# A nanobody against an IrrE N-terminal-like protein

The target is an IrrE N-terminal-like domain-containing protein from Enterobacterales, possibly just one domain of it.

Target sequence: MAKTKWPRPPKYSVPLFNCAEIVLLREKEEAIEYLDRLGLSFDLNGFNGFAYSHHREGKAPIMIIAVFVHEPQILAHEACHIAFDICNHVGVPTPNDGMNETFCYLVQQIVSAFLPHIRQE

Its site comprises a loop carrying L40, F42, L44 and F47, a strand from G49 to Y52, and helical residues including D36, H77, E78, H81 and D85. The binder is a nanobody, numbered sequentially rather than by an antibody scheme.

Starting sequence: QVQLQESGGGLVQAGGSLRLSCAASGTLYRLLLMGWYRQAPGKERELVAGITSGGSTKYADSVKGRFTISRDNAKNTVYLQMNSLKPEDTAVYYCAVLSATGRVSGKLDLYWGQGTQVTVSS

Co-folded model of the target and the binder:
């Protein structure tokens, strides 16, 4: 079977740690094709966005943020999920009191990287 | 949070049939995809069959026409009917479930069963 060309969504290296890439998916059709190349074939009807961290044996994970609408609050929501996943991946405790700055900074940097690239209308 | 209980594997002669079952339990959100992967010794894990909550199916080329996937949404259970089994179908079969925590947005999580051995003798 001939290899199909991967979609070319925006990418950003995980802030602070450079341990993985974060990919923004902006269109449902793009996301379906991207996920299919990862072995996940399913219907995204009803979704406005999601977060998913795809783990690969012996390789850095691929971290996915999908935002299918012009709603920055959805990007913020999904960035929080990815920030938790980053902390878990690198062994940084997630905050409950005085150790929340790493988490907050990760959320801030992810939103800043992708906010200009979510759908504008 | 989601536990998967697999059953139905075993030893069977070539040309025979087996039916695998996988029941999901625990904190059950929206189960977007249920399916089966397999891994033979020395090979990478590969998709065998998947079925969405709406009933759409996908099969590996090597099993089309021989395997049938179905799901019972009321029981959160997926089934794989394996007919005309061949020695090359020998593998550990893993149930996989993709869940979503929100109705219109949220985190997707992929859960795996412990695996069940299917051995097809010639």
């Amino acid at each position: 079977m001939a290899k199909t060309k991967w979609p070319r969504p925006p990418k950003y290296s995980v802030p602070l740690f450079n341990c993985a890439e974060i990919v923004l998916l902006r269109e449902k059709e793009e996301a379906i094709e991207y996920l299919d190349r990862l072995g996940l074939s399913f219907d995204l009807n009803g979704f406005n966005g999601f977060a998913y961290s795809h783990h690969r044996e012996g390789k850095a994970p691929i971290m996915i943020i999908a935002v299918f609408v012009h709603e920055p609050q959805i990007l913020a929501h999904e960035a929080c999920h990815i920030a938790f996943d980053i902390c878990n991946h690198v062994g940084v405790p997630t905050p409950n009191d005085g150790m929340n700055e790493t988490f907050c900074y990760l959320v801030q940097q992810i939103v800043s990287a992708f906010l200009p690239h979510i759908r504008q209308e | 949070q989601v536990q998967l209980q697999e059953s139905g594997g075993g030893l069977v002669q070539a040309g025979g049939s087996l039916r695998l079952s996988c029941a999901a339990s625990g904190t059950l959100y929206r189960l977007l995809l249920m399916g089966w992967y397999r891994q033979a010794p020395g090979k990478e894990r590969e998709l065998v069959a998947g079925i969405t909550s709406g009933g759409s199916t996908k099969y590996a080329d090597s099993v089309k026409g021989r395997f049938t996937i179905s799901r019972d949404n009321a029981k959160n259970t997926v089934y794989l009917q394996m007919n005309s089994l061949k020695p090359e179908d020998t593998a550990v079969y893993y149930c996989a479930v993709l869940s979503a925590t929100g109705r219109v947005s949220g985190k997707l999580d992929l859960y795996w069963g412990q695996g069940t051995q299917v051995t097809v003798s010639s």

All structures and outcomes here are computed predictions, with nothing measured in an assay.

Initially, the binder's CDR3 pairs its backbone with the target strand, while its CDR1 and CDR2 meet the target loop. Each candidate mutates the working design, the best binder so far, and is compared with it.

## CDR3 along the target strand

G102A with G106S, both in CDR3, leaves the predicted hold on the target about as it was. Position 102 makes no lasting contact either way. S106 keeps the backbone hydrogen bond to target A51, trades the one to E78 for one to G49, and touches F47. Binder Y37 and L110 lose contacts, so gains and losses may cancel. Neither mutation is kept.

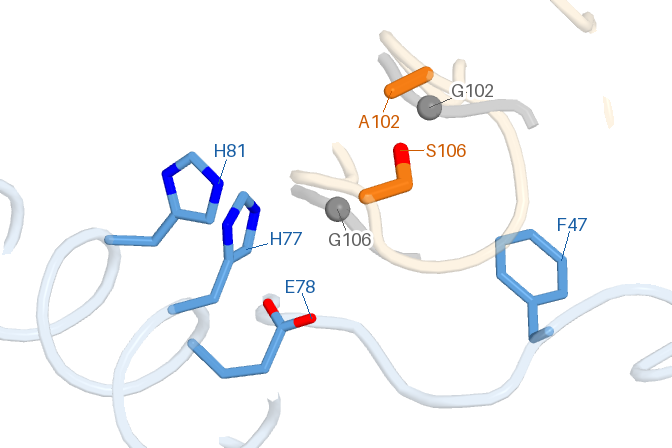
G106S and G102A near target F47, H77, E78 and H81, with old side chains gray, new ones orange and target residues blue. These views use one predicted model apiece and draw its polar contacts as dashes; a bond that most other predictions lack is treated as absent in the text.

R30Y, A100W and K107F together are a probable large impairment. Beforehand, R30 in CDR1 grazes target F47, A100 rests against it, and K107 lies against target H81 while forming a salt bridge with D85. No reliable complex emerges. Crowding by tryptophan and loss of the positive charge are both plausible causes.

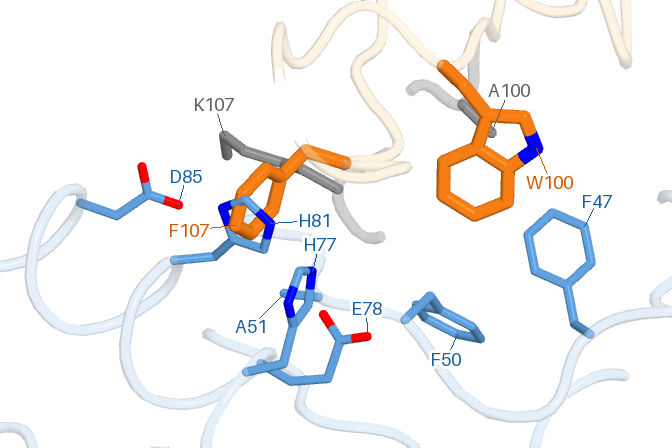
K107F and A100W, overlaid on the earlier pose, near target F47, H81 and D85.

R30H with L108F is predicted to enhance affinity, and becomes the working design. H30 has no steady contact. In CDR3, F108 retains leucine's contacts with target F47, F50 and Y52 and its backbone bond to A51, and also reaches F42 and L44. The ring probably fills this hydrophobic pocket better, although the pairing prevents firm credit.

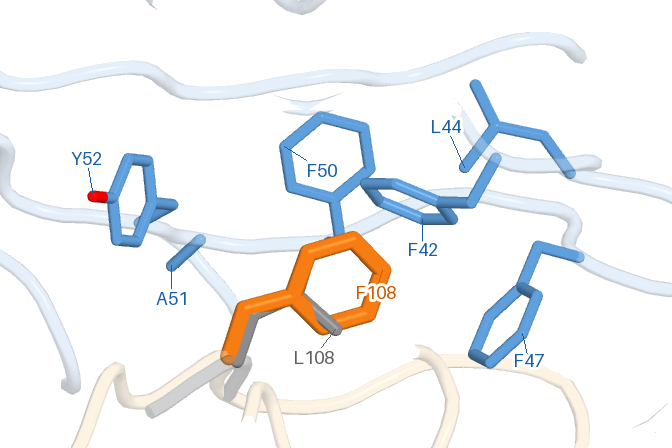
L108F among target F42, L44, F47, F50 and Y52.

With V104S and F108Y, predicted affinity falls sharply, and the binder has no dependable placement. V104 had bonded to target N48 through its backbone, which serine could also do. Tyrosine's hydroxyl may be the greater problem, since burying a polar group without a partner is costly.

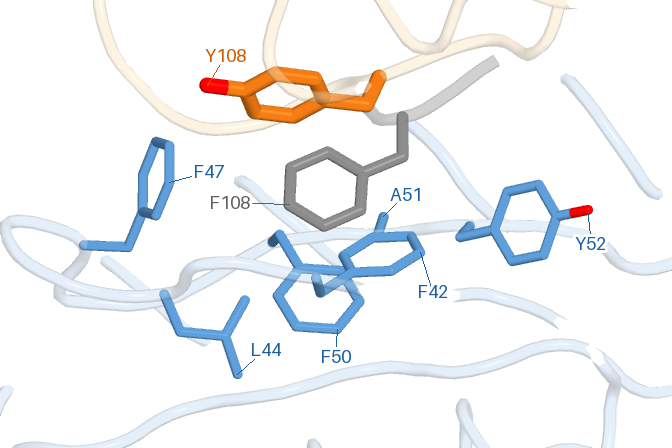
F108Y among target F42, L44, F47, F50 and Y52.

## Around the target's hydrophobic loop

A100D leaves the predicted hold far looser, with no trustworthy pose. Alanine's methyl group in CDR3 had rested against target F47. Aspartate probably pays heavily to shed water beside that ring, and this time a single mutation accounts for the loss.

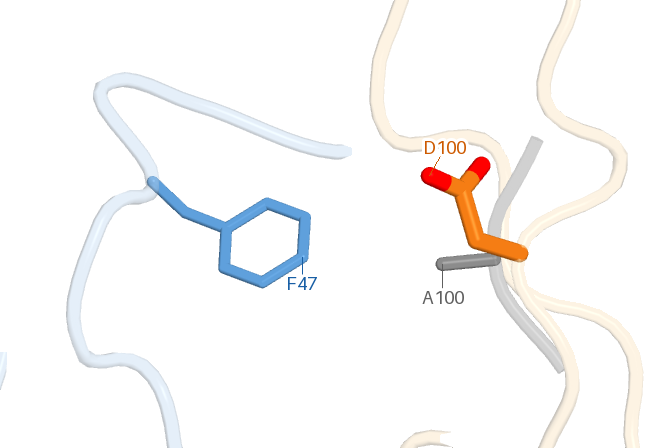
A100D beside target F47.

L32I with K107G is a probable severe impairment, and the complex cannot be modelled reliably. L32 in CDR1 had touched target F42 and F47, a fit that isoleucine's earlier branching could disturb. Glycine at 107 removes the side chain that met target H81 and D85. Either could be responsible.

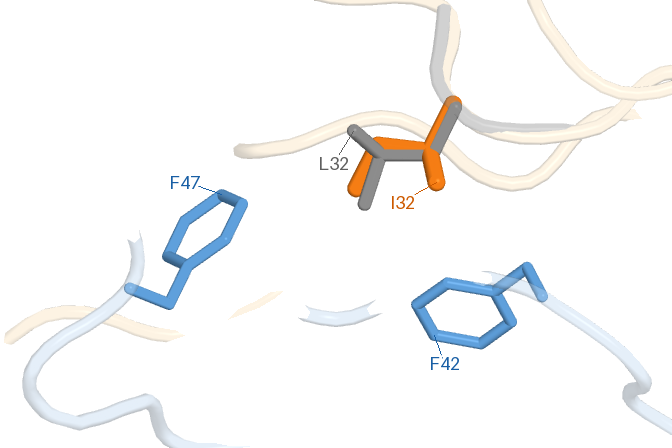
L32I, overlaid on the earlier pose, beside target F42 and F47.

L33A, in CDR1, is predicted to be affinity-neutral and is not kept. Its contact with target L40 disappears. Binder L32 and T52 also leave target F42, and K58 loses its salt bridge to target D36, while T52 finds target D43 and L110 finds Y52. This edge of the interface seems able to rearrange cheaply.

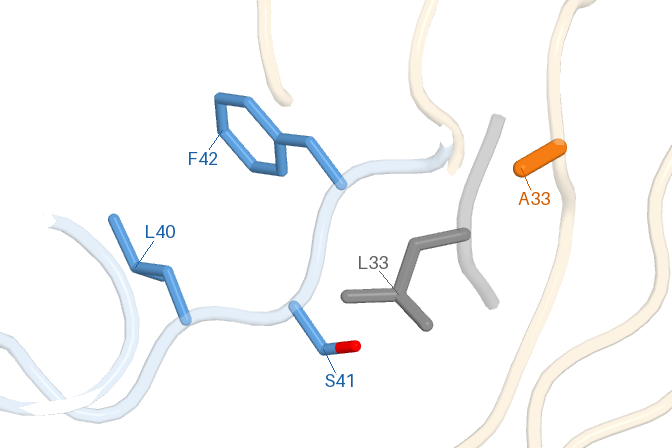
L33A near target L40, S41 and F42.

F108I sends predicted affinity down. Isoleucine keeps target F42, F50, Y52 and the backbone bond to A51, but no longer reaches L44 or F47. Hydrophobicity alone appears insufficient: this shorter, branched side chain probably leaves part of the pocket empty.

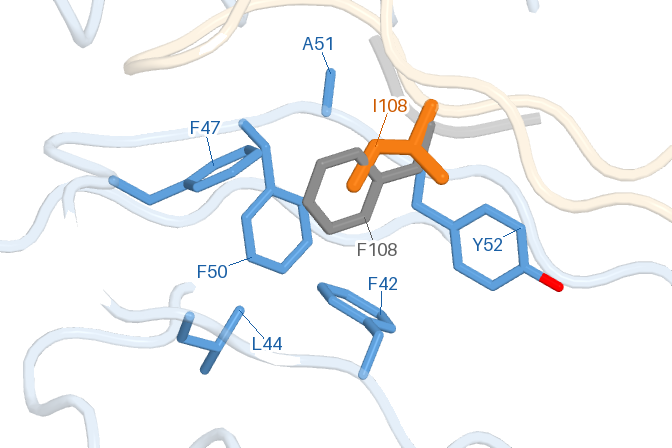
F108I among target F42, L44, F47, F50 and Y52.

## The pocket and the neighboring helix

G106E with L110F, both in CDR3, leaves the modelled hold much looser, without a credible pose. G106 had made backbone bonds to target A51 and E78, so glutamate would bring bulk and a like charge close to E78. L110 had only brushed target L40 and Y52, and its share of the loss is unknown.

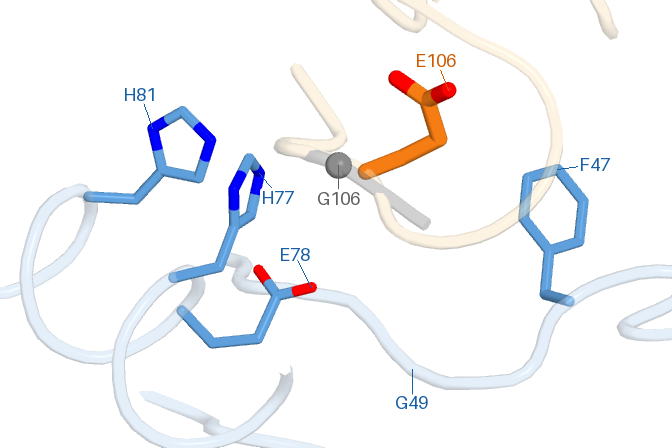
G106E near target F47, G49, H77, E78 and H81.

L98W, K107Y and F108I amount to a probable major impairment, with the binder's position unresolved. L98 in CDR3 had nestled against target F42 and Y52, where tryptophan may not fit. Tyrosine cannot replace lysine's salt bridge to target D85, and F108I is already unfavorable alone.

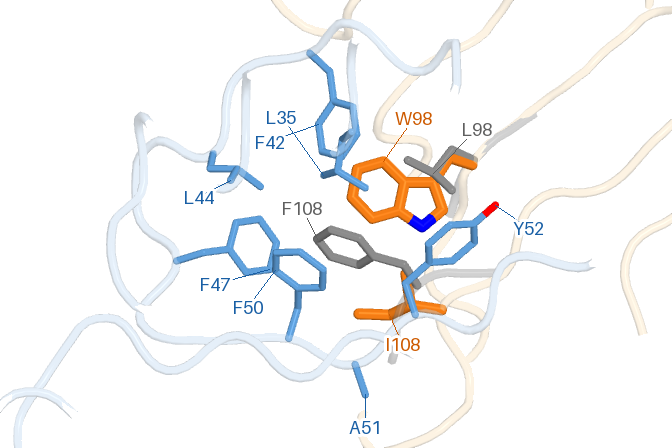
F108I and L98W, overlaid on the earlier pose, near target L35, F42, F47 and Y52.

K58R with F108M is computed to be affinity-neutral, so the working design stays. In CDR2, arginine preserves lysine's salt bridge to target D36 and hydrogen bond to S41. M108 keeps all of phenylalanine's partners except target L44. A long, flexible, nonpolar side chain seems to suit the pocket too, unless R58 is masking a loss.

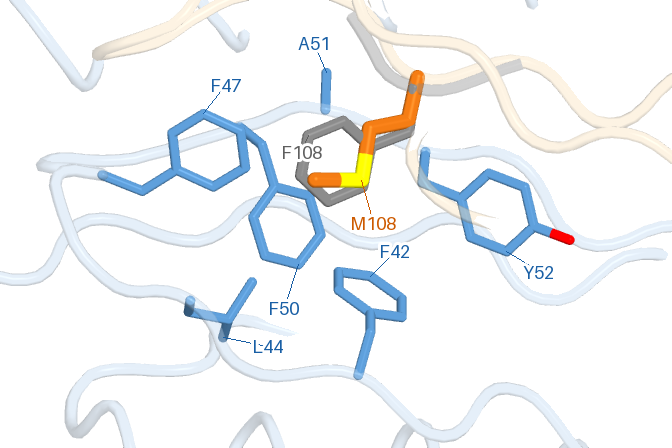
F108M among target F42, L44, F47, F50 and Y52.

For V104N, G106L and K107T together, predicted affinity drops steeply and no convincing complex forms. Positions 104 and 106 had bonded to target N48 and A51 through their backbones. Leucine may crowd that close pairing, while threonine lacks the reach and charge to engage target D85.

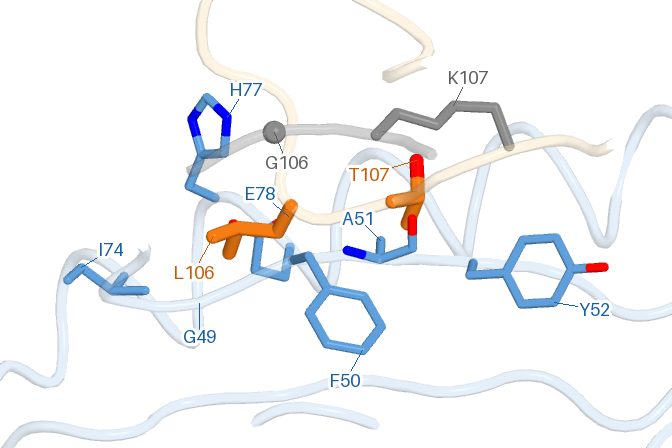
G106L and K107T, overlaid on the earlier pose, near target G49, A51, H77 and E78.

G102D with F108N leaves the predicted hold far looser, and the pose is uncertain. G102 had only skimmed target F47, whereas F108 had filled the pocket. Asparagine is both smaller and polar, making it the likelier cause, though aspartate near F47 could contribute.

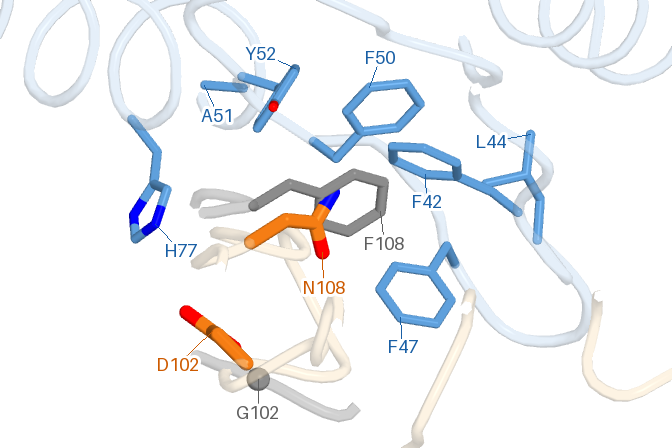
F108N and G102D near target F42, L44, F47, F50 and Y52.

## The CDR3 turn and its surroundings

R103F, V104P and S105T together are a probable improvement, and are carried forward. F103 lies against target G46 and F47, which arginine had scarcely reached. P104 retains the backbone bond to target N48 and may stiffen the turn. T105 replaces serine's glancing contacts with hydrogen bonds to target E78 and the G49 backbone, while binder G106 loses its bond to E78. No single mutation can claim the gain.

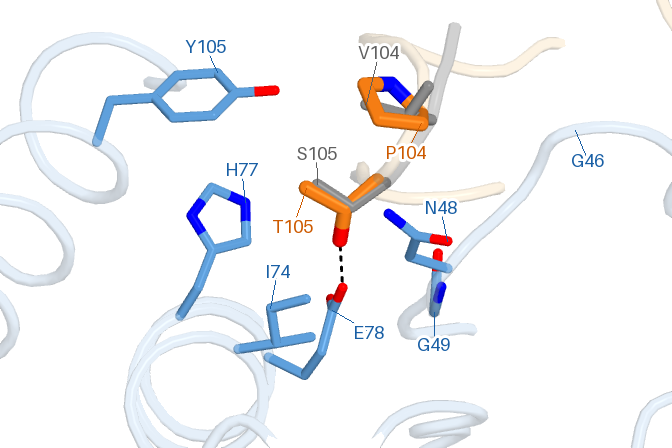
S105T and V104P near target G46, N48, G49, H77 and E78.

L33I with F108Q is predicted to reduce affinity greatly, leaving no well-defined complex. L33 had touched target L40, but losing that contact through L33A cost little. Suspicion therefore falls on glutamine, which resembles methionine in length but brings a polar amide into the pocket.

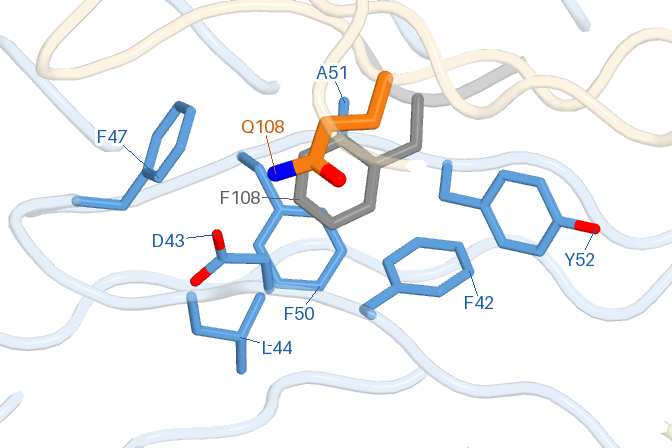
F108Q among target F42, L44, F47, F50 and Y52.

P104L takes predicted affinity far down. Leucine keeps the backbone bond to target N48 and adds one to G49, while binder L32 and T52 lose target F42 and L33 loses L40. These contacts explain the size of the drop poorly, since L33A loses them too. Proline may favor a useful turn shape that leucine does not.

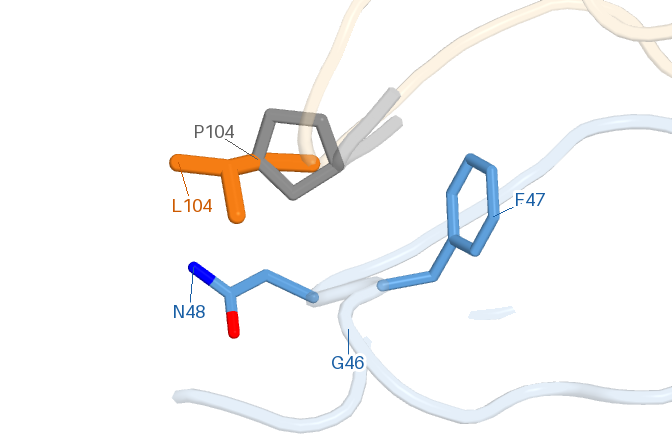
P104L beside target G46, F47 and N48.

L33Y, T105S and K107R leave the modelled hold looser. Y33 touches target S41 instead of L40. S105 touches target G49 but lacks threonine's hydrogen bonds to G49 and E78. R107 stays against target H81 yet makes no salt bridge with D85, so keeping a charge does not guarantee keeping its partner. Any of these changes could contribute.

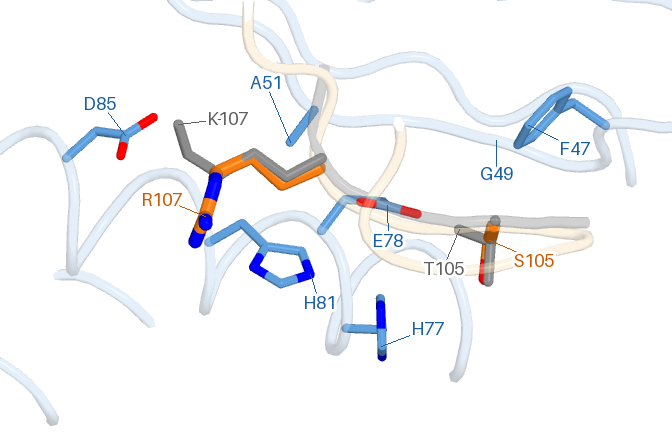
T105S and K107R near target G49, E78, H81 and D85.

G106A is a probable improvement, and is kept. Alanine retains the backbone bond to target A51, adds backbone bonds to G49 and E78, and touches F47, which binder A100 now leaves. Its methyl group probably fills a small gap and restrains the backbone. Serine had shown no net benefit here, though in an earlier design and alongside G102A.

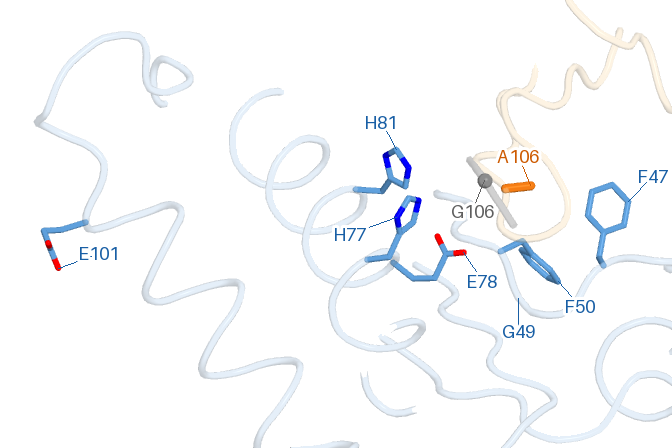
G106A near target F47, G49, F50, E78 and H81.

## The whole interface

The G106A candidate is the best overall. It carries R30H, R103F, V104P, S105T, G106A and L108F, has a confidently modelled interface, and is predicted to bind far better than the starting nanobody.

Final sequence: QVQLQESGGGLVQAGGSLRLSCAASGTLYHLLLMGWYRQAPGKERELVAGITSGGSTKYADSVKGRFTISRDNAKNTVYLQMNSLKPEDTAVYYCAVLSATGFPTAKFDLYWGQGTQVTVSS

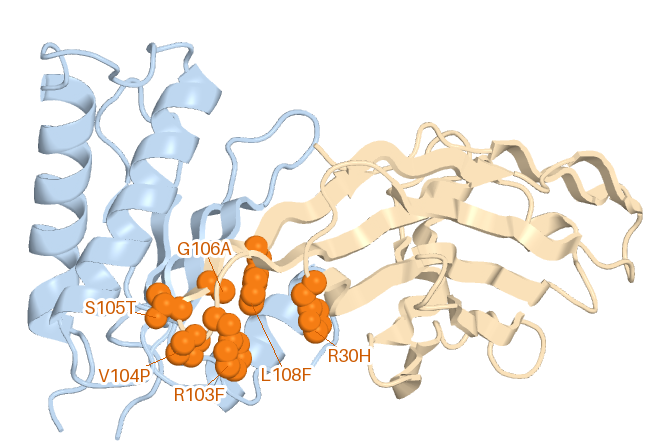
The final complex, with the target pale blue, the binder pale orange and side chains that differ from the start as orange spheres.

The predictions favor a CDR3 that pairs with the target backbone at N48, G49 and A51 and fills the pocket formed by F42, L44, F47, F50 and Y52. Binder position 108 suits a large nonpolar side chain, phenylalanine or possibly methionine. Beside it, the predictions favor F103 against target F47, proline at 104, threonine at 105 near target H77 and E78, a small alanine at 106, and lysine at 107 reaching target D85. Binder L32 and L98 supply further hydrophobic contact with target F42, while position 33 tolerates alanine and position 58 appears to accept lysine or arginine.

The clearest changes to avoid are aspartate at 100, leucine at 104 and isoleucine at 108. Polar groups at 108, large side chains at 106 and replacements for K107 also fare poorly in the predictions, although that evidence comes only from combined mutations.